The surface in question is a mostly helical face of a glutathione S-transferase from Pseudomonadota, edged by a few loop residues. It offers nonpolar patches, exposed backbone and several acidic side chains, and a nanobody covers it with its three variable loops (CDR1 to CDR3) and some framework. Everything told here, structure and outcome alike, comes from computed models of the complex judged at its interface, not from measurement.

Target sequence, possibly one domain of the protein: MKFYYSPGSRSSTVLWMLEEVGAPYDIELINLKAGAQRSPEYLAINPMGKVPAIAHNGAVVTETAAICCYLADAFPHAGLAPAIGDPLRGPYLKWLFYAPSCIEPAMIENAANIELTPRGMTGWGSYDRVMATLRGAVGKASPYLLGERFTTADVVIGATLRFGMSFKTIPELPEFVAYAERLEERPALQRQIAIEADYARQITG

Starting nanobody: QVQLVESGGGLVQAGGSLRLSCAASGSYLSLFYRGWYRQAPGKQRELVAAIISRDGTNYADSVKGRFTLSRDNAKNTVYLQMNSLKPEDTAVYYCNVIVGGVYWGQGTQVTVSS

Predicted structure:
Amino acid sequence: MKFYYSPGSRSSTVLWMLEEVGAPYDIELINLKAGAQRSPEYLAINPMGKVPAIAHNGAVVTETAAICCYLADAFPHAGLAPAIGDPLRGPYLKWLFYAPSCIEPAMIENAANIELTPRGMTGWGSYDRVMATLRGAVGKASPYLLGERFTTADVVIGATLRFGMSFKTIPELPEFVAYAERLEERPALQRQIAIEADYARQITG
Amino acid sequence: QVQLVESGGGLVQAGGSLRLSCAASGSYLSLFYRGWYRQAPGKQRELVAAIISRDGTNYADSVKGRFTLSRDNAKNTVYLQMNSLKPEDTAVYYCNVIVGGVYWGQGTQVTVSS
Repeated sequence: MKFYYSPGSRSSTVLWMLEEVGAPYDIELINLKAGAQRSPEYLAINPMGKVPAIAHNGAVVTETAAICCYLADAFPHAGLAPAIGDPLRGPYLKWLFYAPSCIEPAMIENAANIELTPRGMTGWGSYDRVMATLRGAVGKASPYLLGERFTTADVVIGATLRFGMSFKTIPELPEFVAYAERLEERPALQRQIAIEADYARQITG
Repeated sequence: QVQLVESGGGLVQAGGSLRLSCAASGSYLSLFYRGWYRQAPGKQRELVAAIISRDGTNYADSVKGRFTLSRDNAKNTVYLQMNSLKPEDTAVYYCNVIVGGVYWGQGTQVTVSS
């Protein structure tokens, strides 16, 4: 499996997911500061000019949450997704889509200091509604979003919360901090951080 | 934008101590990767110490037991306490943050005389 990666990007979420899955992968470093994502060679892989992307079994998969969903289903022995017939499959998928379709747009609207109107056209409703929804769900995590079992939902939402709190686009609420701290105890996340630290030395500009 | 400012470098005799500081603006450091690297003349930048979890720190083998990374989240500052310094610790020391990209400070010179 080839993995197109840049430190400190949304591809860091996929690096964490790969460490949770335990599948072998080869990193191809894409230097975003150098504009490598806009090269003809990379645009042939992902026409959006963005990381992450993976190449696996003759298919290219892009979009962070889609890649994570794919990896959980492609490596079911890792136990990171409810089965298709499981009552938790629906809530699981909801969280995977909630990050890119609701949390990210709300974070951007808030960070840009813009109020988009009419509000009925925004699928996420409002920043305050998204934060309240996250706070309620994360506050009930026991220890994870879907219960006792860690899933891809925790990878996607956990990574989003950690990035959002780092950039002040998501407030450091006690429930968010406590949840992120539980995730940071996972050996796979600790390995992701160490691997990323090593690759970061190649991004000096 | 994230800006990082290192301080606390200088000239010290072998066996001495220094405390480096890295203050960040424009980002919080409380939950995420923060690290110290060093670069000696003609060599590649190498990892010295990094935060890998709330309580976990990864150290290069060459500095284990001599260097301690700590943080003050209220000030968005990380510290590198360097004890029992050796001439081979001579380098420019950089802090970084890896969130939304890779951000480096300007570096602070550490020179250890024999």

Numbering runs sequentially along each chain shown, not by an antibody scheme. In the starting model, the binder's CDR1 lies along the target's S166 and R162, with Y33 reaching I193 and A197. In CDR2, I52 meets I193 and R54 forms a salt bridge with E181. In CDR3, G100 and G101 pair backbone to backbone with G8, while I98 and V102 cover P7 and A200. Each step below changes the running best, which is at first this starting design.

Step 1: Y28F + L29S + V99I

Carrying Y28F + L29S in CDR1 and V99I in CDR3, the binder is predicted to attach to the target more firmly. L29 has no lasting contact, whereas S29 pairs with the backbone of S166 and hydrogen-bonds to E172. F28 touches S166 only lightly, and I99 keeps V99's place against S166 and F167. A small polar residue probably suits position 29 better than leucine, though the three mutations are not separated. All three are carried forward.

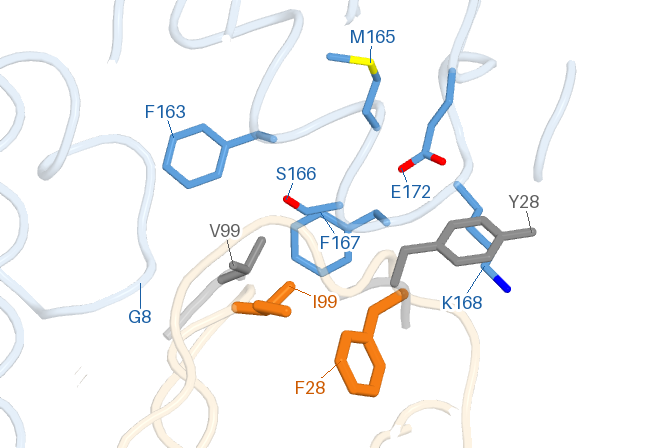
Y28F and V99I beside the target's S166, F167 and K168, with the old side chains in gray, the new in orange and the target in blue. Each close-up shows one of several predicted models, with close polar atoms joined by dashes; the discussion ignores those that don't recur across predictions.

Step 2: I98L + G101L

Regarding the target, the I98L + G101L variant is predicted to be a far worse binder than the running best. Both residues sit in CDR3, where I98 rests on P7, E196 and A200 and G101 pairs with the backbone of G8. Neither replacement is placed dependably in the model. Leucine's bulk may be hard to fit where glycine lies so close to the target. The running best stays as it was.

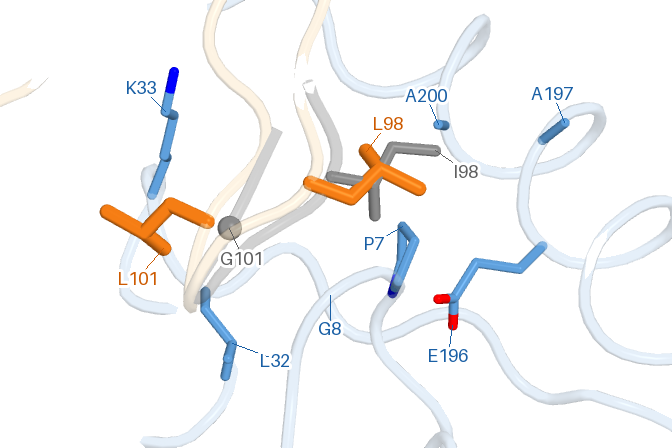
I98L and G101L near the target's P7, G8, E196 and A200.

Step 3: I98W + G100S + G101L

Judged against the running best, the I98W + G100S + G101L variant's predicted hold on the target is far looser. The mutations replace both glycines that pair with G8, and put a large aromatic ring where I98 meets P7, E196 and A200. The model gives no trustworthy position for any of them. Added size is again a likely problem, but no single mutation can be blamed. The running best is kept.

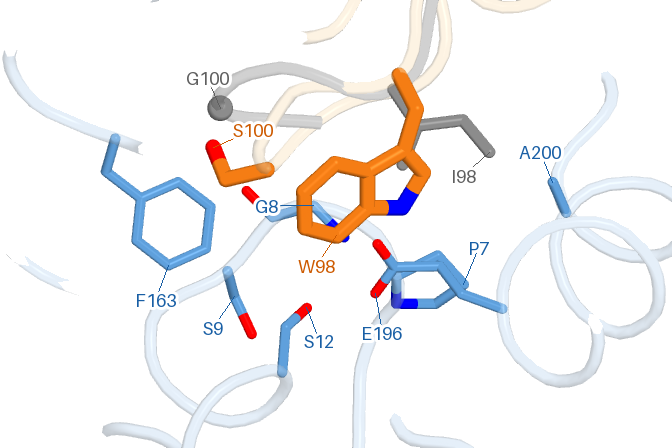
I98W and G100S, laid onto the earlier design's pose, near the target's P7, G8, E196 and A200.

Step 4: Y33W + I52V

For the Y33W + I52V variant, predicted affinity for the target stays about level with the running best. Y33 and I52 both rest on I193. W33 loses lasting contact, and V52 shifts to Q190. Elsewhere the binder's R34 reaches I193 and Y37 reaches A197, while S29 loses its backbone pairing with S166. These gains and losses may roughly cancel. Neither mutation is carried forward.

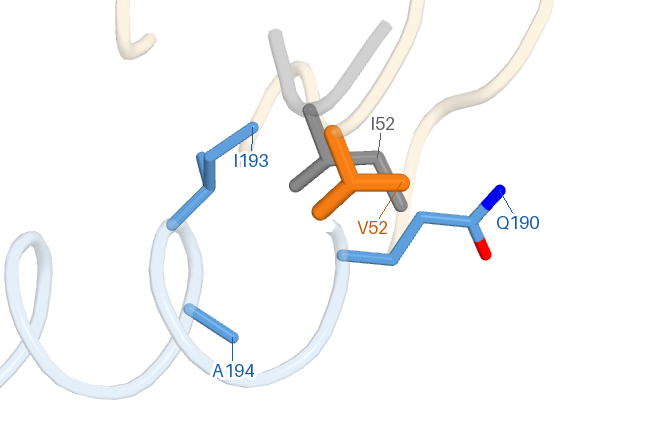
I52V near the target's Q190, I193 and A194.

Step 5: F28L + I99Y

Variant F28L + I99Y is predicted to be affinity-preserving, or nearly so. L28 keeps only a light touch on K168, and Y99 holds F167 but gives up S166. S29 loses its backbone pairing with S166, while S53 gains contact with Q190. Tyrosine's ring can still lie against the aromatic F167, which may be why the larger side chain is tolerated. The running best is unchanged.

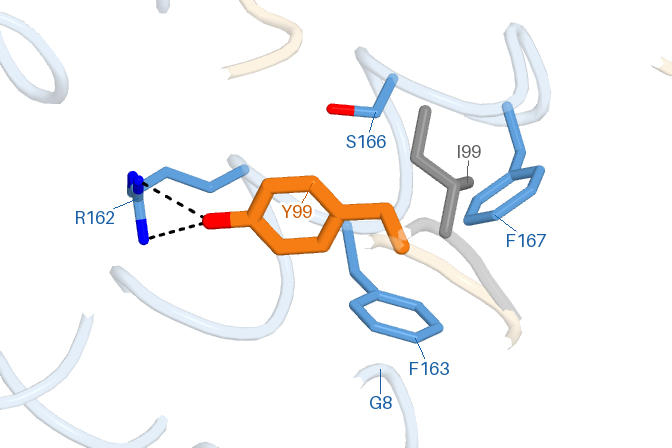
I99Y near the target's R162, S166 and F167.

Step 6: F32N + S53G

The complex between the target and the F32N + S53G variant is predicted to bind far less tightly than the running best. F32, in CDR1, only grazes S166, and S53, in CDR2, lies against E184. Neither N32 nor G53 is reliably placed. Contacts this modest do not explain so large a drop, and the two mutations are not told apart. The running best stands.

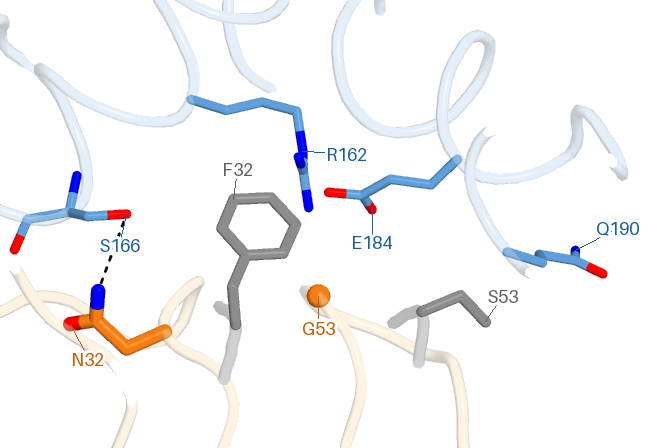
F32N and S53G near the target's S166, E184 and Q190.

Step 7: F32P + G56F

Carrying F32P + G56F, the binder is predicted to attach to the target far more firmly. P32 sits squarely against S166, where F32 only brushed it. F56, in CDR2, has no lasting contact, as G56 had none. Nearby, S29 now hydrogen-bonds to the backbone of M165 and S166 and touches K168, although Y37 loses its bond to the backbone of A197. The firmer CDR1 contacts fit the gain but do not fully account for its size. Both mutations are carried forward.

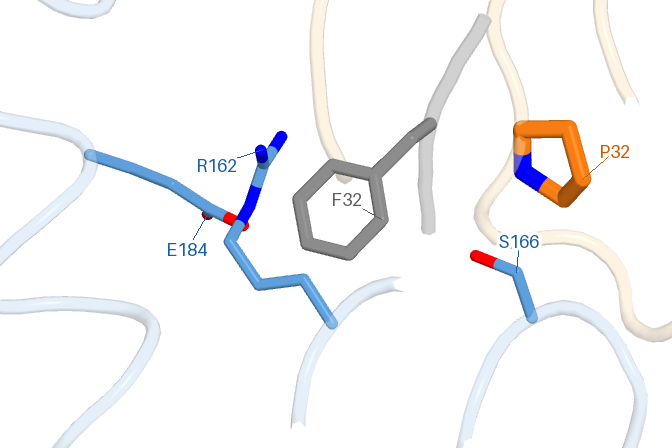
F32P near the target's R162, S166 and E184.

Step 8: L31K + R54N + V102E

Regarding the target, the L31K + R54N + V102E variant is predicted to be a far worse binder than the running best. L31 touches M165 and E172, R54 forms salt bridges with E181 and E184, and V102 rests on P7, A200 and I203. None of the replacements has a dependable position. V102E probably hurts by bringing charge to a largely nonpolar spot, though its share is not isolated. The running best is retained.

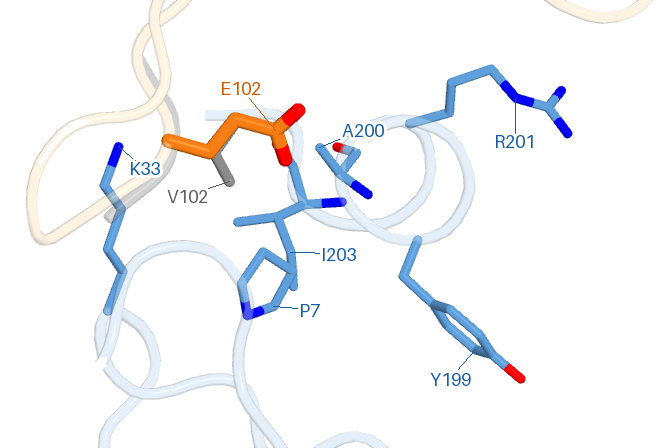
V102E, laid onto the earlier design's pose, near the target's P7, K33, A200 and I203.

Step 9: F28Y + Y33K + I52L

Judged against the running best, the F28Y + Y33K + I52L variant's predicted hold on the target is far looser. Y33 lies against I193 and A197, I52 against I193, and F28 lightly touches S166 and K168. The model settles none of the new side chains. Lysine is a poor match for the nonpolar I193 and A197, a plausible but unseparated cause. Nothing is carried forward.

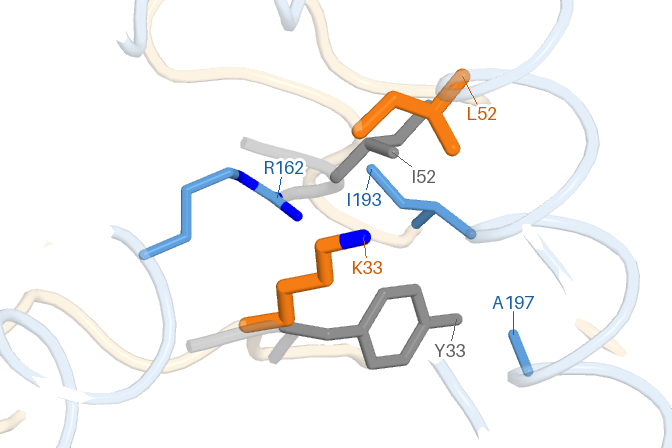
Y33K and I52L, laid onto the earlier design's pose, near the target's I193 and A197.

Step 10: L31K + I52L + I98W

For the L31K + I52L + I98W variant, predicted affinity for the target falls far below the running best. L31 meets M165 and E172, I52 meets I193, and I98 meets E196, A197 and A200. No replacement is placed with confidence. L31K might have been expected to pair with the acidic E172, but the model offers no such contact. Tryptophan may simply be too large at position 98. The running best remains.

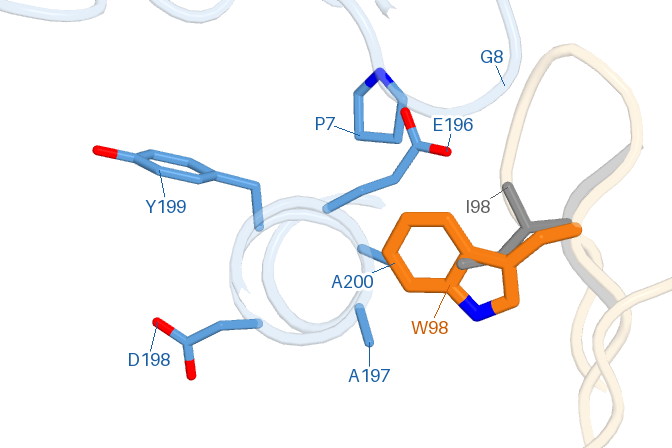
I98W, laid onto the earlier design's pose, near the target's P7, E196, A197 and A200.

Step 11: F28N + S29W + P32V

Variant F28N + S29W + P32V is predicted to be strongly affinity-lowering. W29 loses every lasting contact that S29 made with M165, S166 and K168. V32 merely grazes S166, where P32 rested firmly, while N28 gains K168. New contacts from Y37 to A197 and F56 to Q190 do not compensate. The large, mostly nonpolar tryptophan probably cannot replace serine's hydrogen bonds. The running best stays.

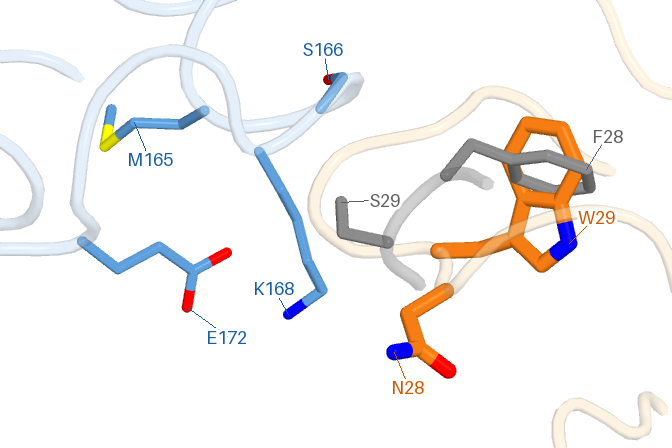
F28N and S29W near the target's M165, S166, K168 and E172.

Step 12: L31Q + I98N + V102Q

The complex between the target and the L31Q + I98N + V102Q variant is predicted to bind far less tightly than the running best. Three nonpolar side chains become polar: L31 over M165 and E172, I98 over E196, A197 and A200, and V102 over P7, A200 and I203. None of the new residues is dependably positioned. Polar groups against these largely nonpolar surfaces are a likely cost. The running best is kept.

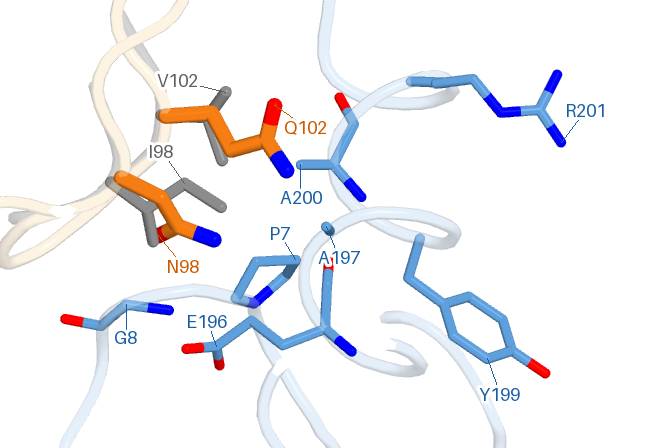
I98N and V102Q, laid onto the earlier design's pose, near the target's P7, E196, A197 and A200.

Step 13: I52A + D55R

Carrying I52A + D55R, the binder is predicted to attach to the target more firmly. Both positions are in CDR2. A52 only skims I193, a weaker contact than I52 made, but R55 forms a salt bridge with E181 where D55 had no lasting contact. F56 also comes to rest on E185. Exchanging a negative for a positive charge beside an acidic residue is the likelier source of the gain. Both mutations are carried forward.

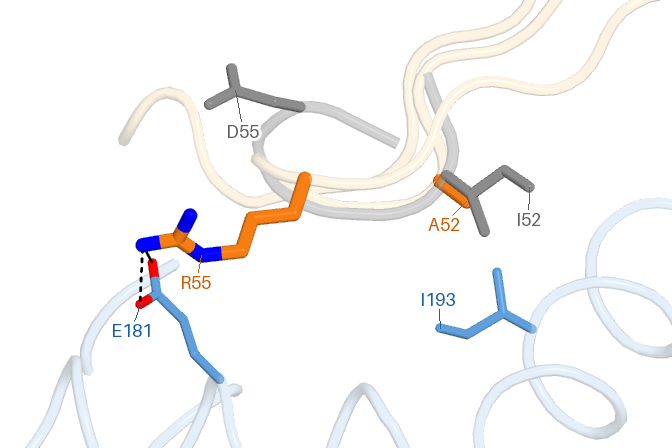
I52A and D55R near the target's E181 and I193.

Step 14: R55K + V102L

Regarding the target, the R55K + V102L variant is predicted to be a far worse binder than the running best. K55 keeps the salt bridge with E181. L102 keeps its backbone bond to K33 and its contact with A200 and I203, but loses P7, and I98 loses A197 and A200. The longer leucine may disturb this part of CDR3, yet the contacts do not fully explain so large a fall. The running best is unchanged.

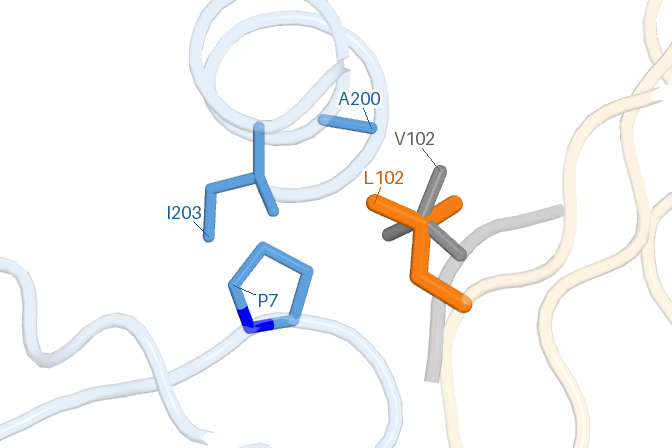
V102L near the target's P7, A200 and I203.

Step 15: Y33F + A52Y + S53G

Judged against the running best, the Y33F + A52Y + S53G variant's predicted hold on the target is firmer. F33 keeps Y33's contacts with I193 and A197, and G53 touches E184 as lightly as S53 did. Y52 lies firmly on I193, which A52 only skimmed. Y37 bonds to the backbone of A197 and Q44 to R201, though I98 loses A197 and A200. The larger aromatic at position 52 probably covers I193 better. All three mutations are carried forward.

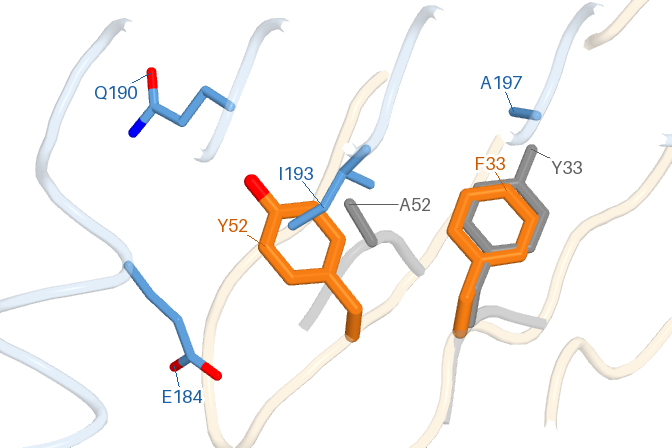
Y33F and A52Y near the target's Q190, I193 and A197.

Step 16: S29E + I99N

For the S29E + I99N variant, predicted affinity for the target falls far below the running best. S29 bonds to M165 and S166, but E29 makes neither bond and lies close to the acidic E172. N99 hydrogen-bonds to S166 and still touches F167. S30 gains a bond to E172, while L31 loses contact with it. Repulsion between two negative charges is a likely part of the loss. Neither mutation is kept.

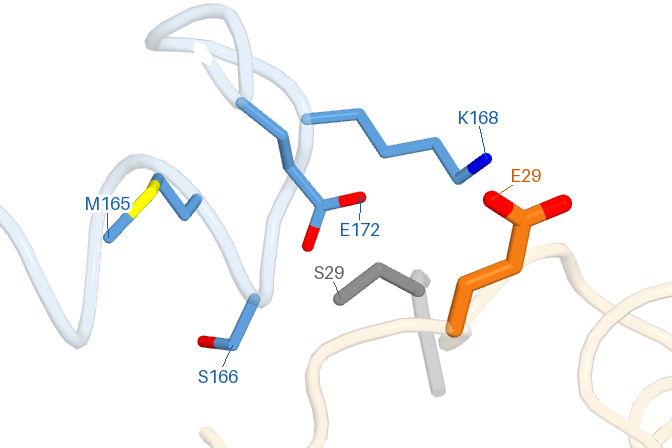
S29E near the target's M165, S166, K168 and E172.

Step 17: Y52I + F56R + I99V

Variant Y52I + F56R + I99V is predicted to be strongly affinity-lowering. I52 still meets I193, and V99 keeps F167 but loses S166. F56 rests on E181, E184 and E185, whereas R56 forms a salt bridge with E185 and touches Q190. Meanwhile R55 loses its own salt bridge with E185. The two arginines may compete for the same acid, so the added charge brings little net gain. The running best stays.

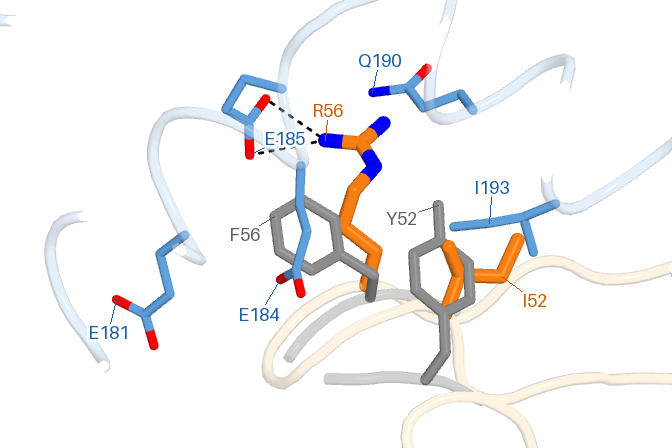
Y52I and F56R near the target's E181, E185, Q190 and I193.

The overall best is therefore the design from step 15, predicted to bind far more tightly than the starting nanobody: QVQLVESGGGLVQAGGSLRLSCAASGSFSSLPFRGWYRQAPGKQRELVAAIYGRRFTNYADSVKGRFTLSRDNAKNTVYLQMNSLKPEDTAVYYCNVIIGGVYWGQGTQVTVSS

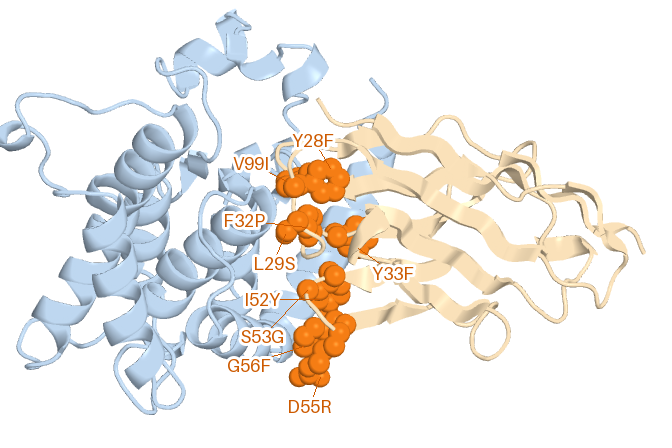
The whole final complex, with the target in pale blue, the binder in pale orange and the side chains that differ from the start as orange spheres.

What this target wants from a binder, as far as the predictions show, is a different chemistry from each loop. In CDR1, they favor a small polar residue at position 29, where serine bonds to M165 and S166; the variants with tryptophan or glutamate there fare far worse. Proline at 32 and leucine at 31 belong to the best design, though neither is tested alone. Position 33 favors an aromatic against I193 and A197.

In CDR2, tyrosine at 52 covers I193, and arginines at 54 and 55 answer the acids E172, E181 and E185. Phenylalanine at 56 lies over the same acidic group, and a further arginine there does not appear to help.

In CDR3, the predictions favor isoleucine at 98, glycines at 100 and 101 beside G8, and valine at 102 against P7, A200 and I203. Every variant that alters any of these four is predicted to be far worse, always in combination with other mutations. Isoleucine suits position 99, against S166 and F167, though tyrosine seems tolerated.

The things to avoid are bulk at the CDR3 glycines, polar or charged groups over the nonpolar patches, and negative charge near E172 or E181. Because most mutations are modelled together, these are leanings to test one position at a time.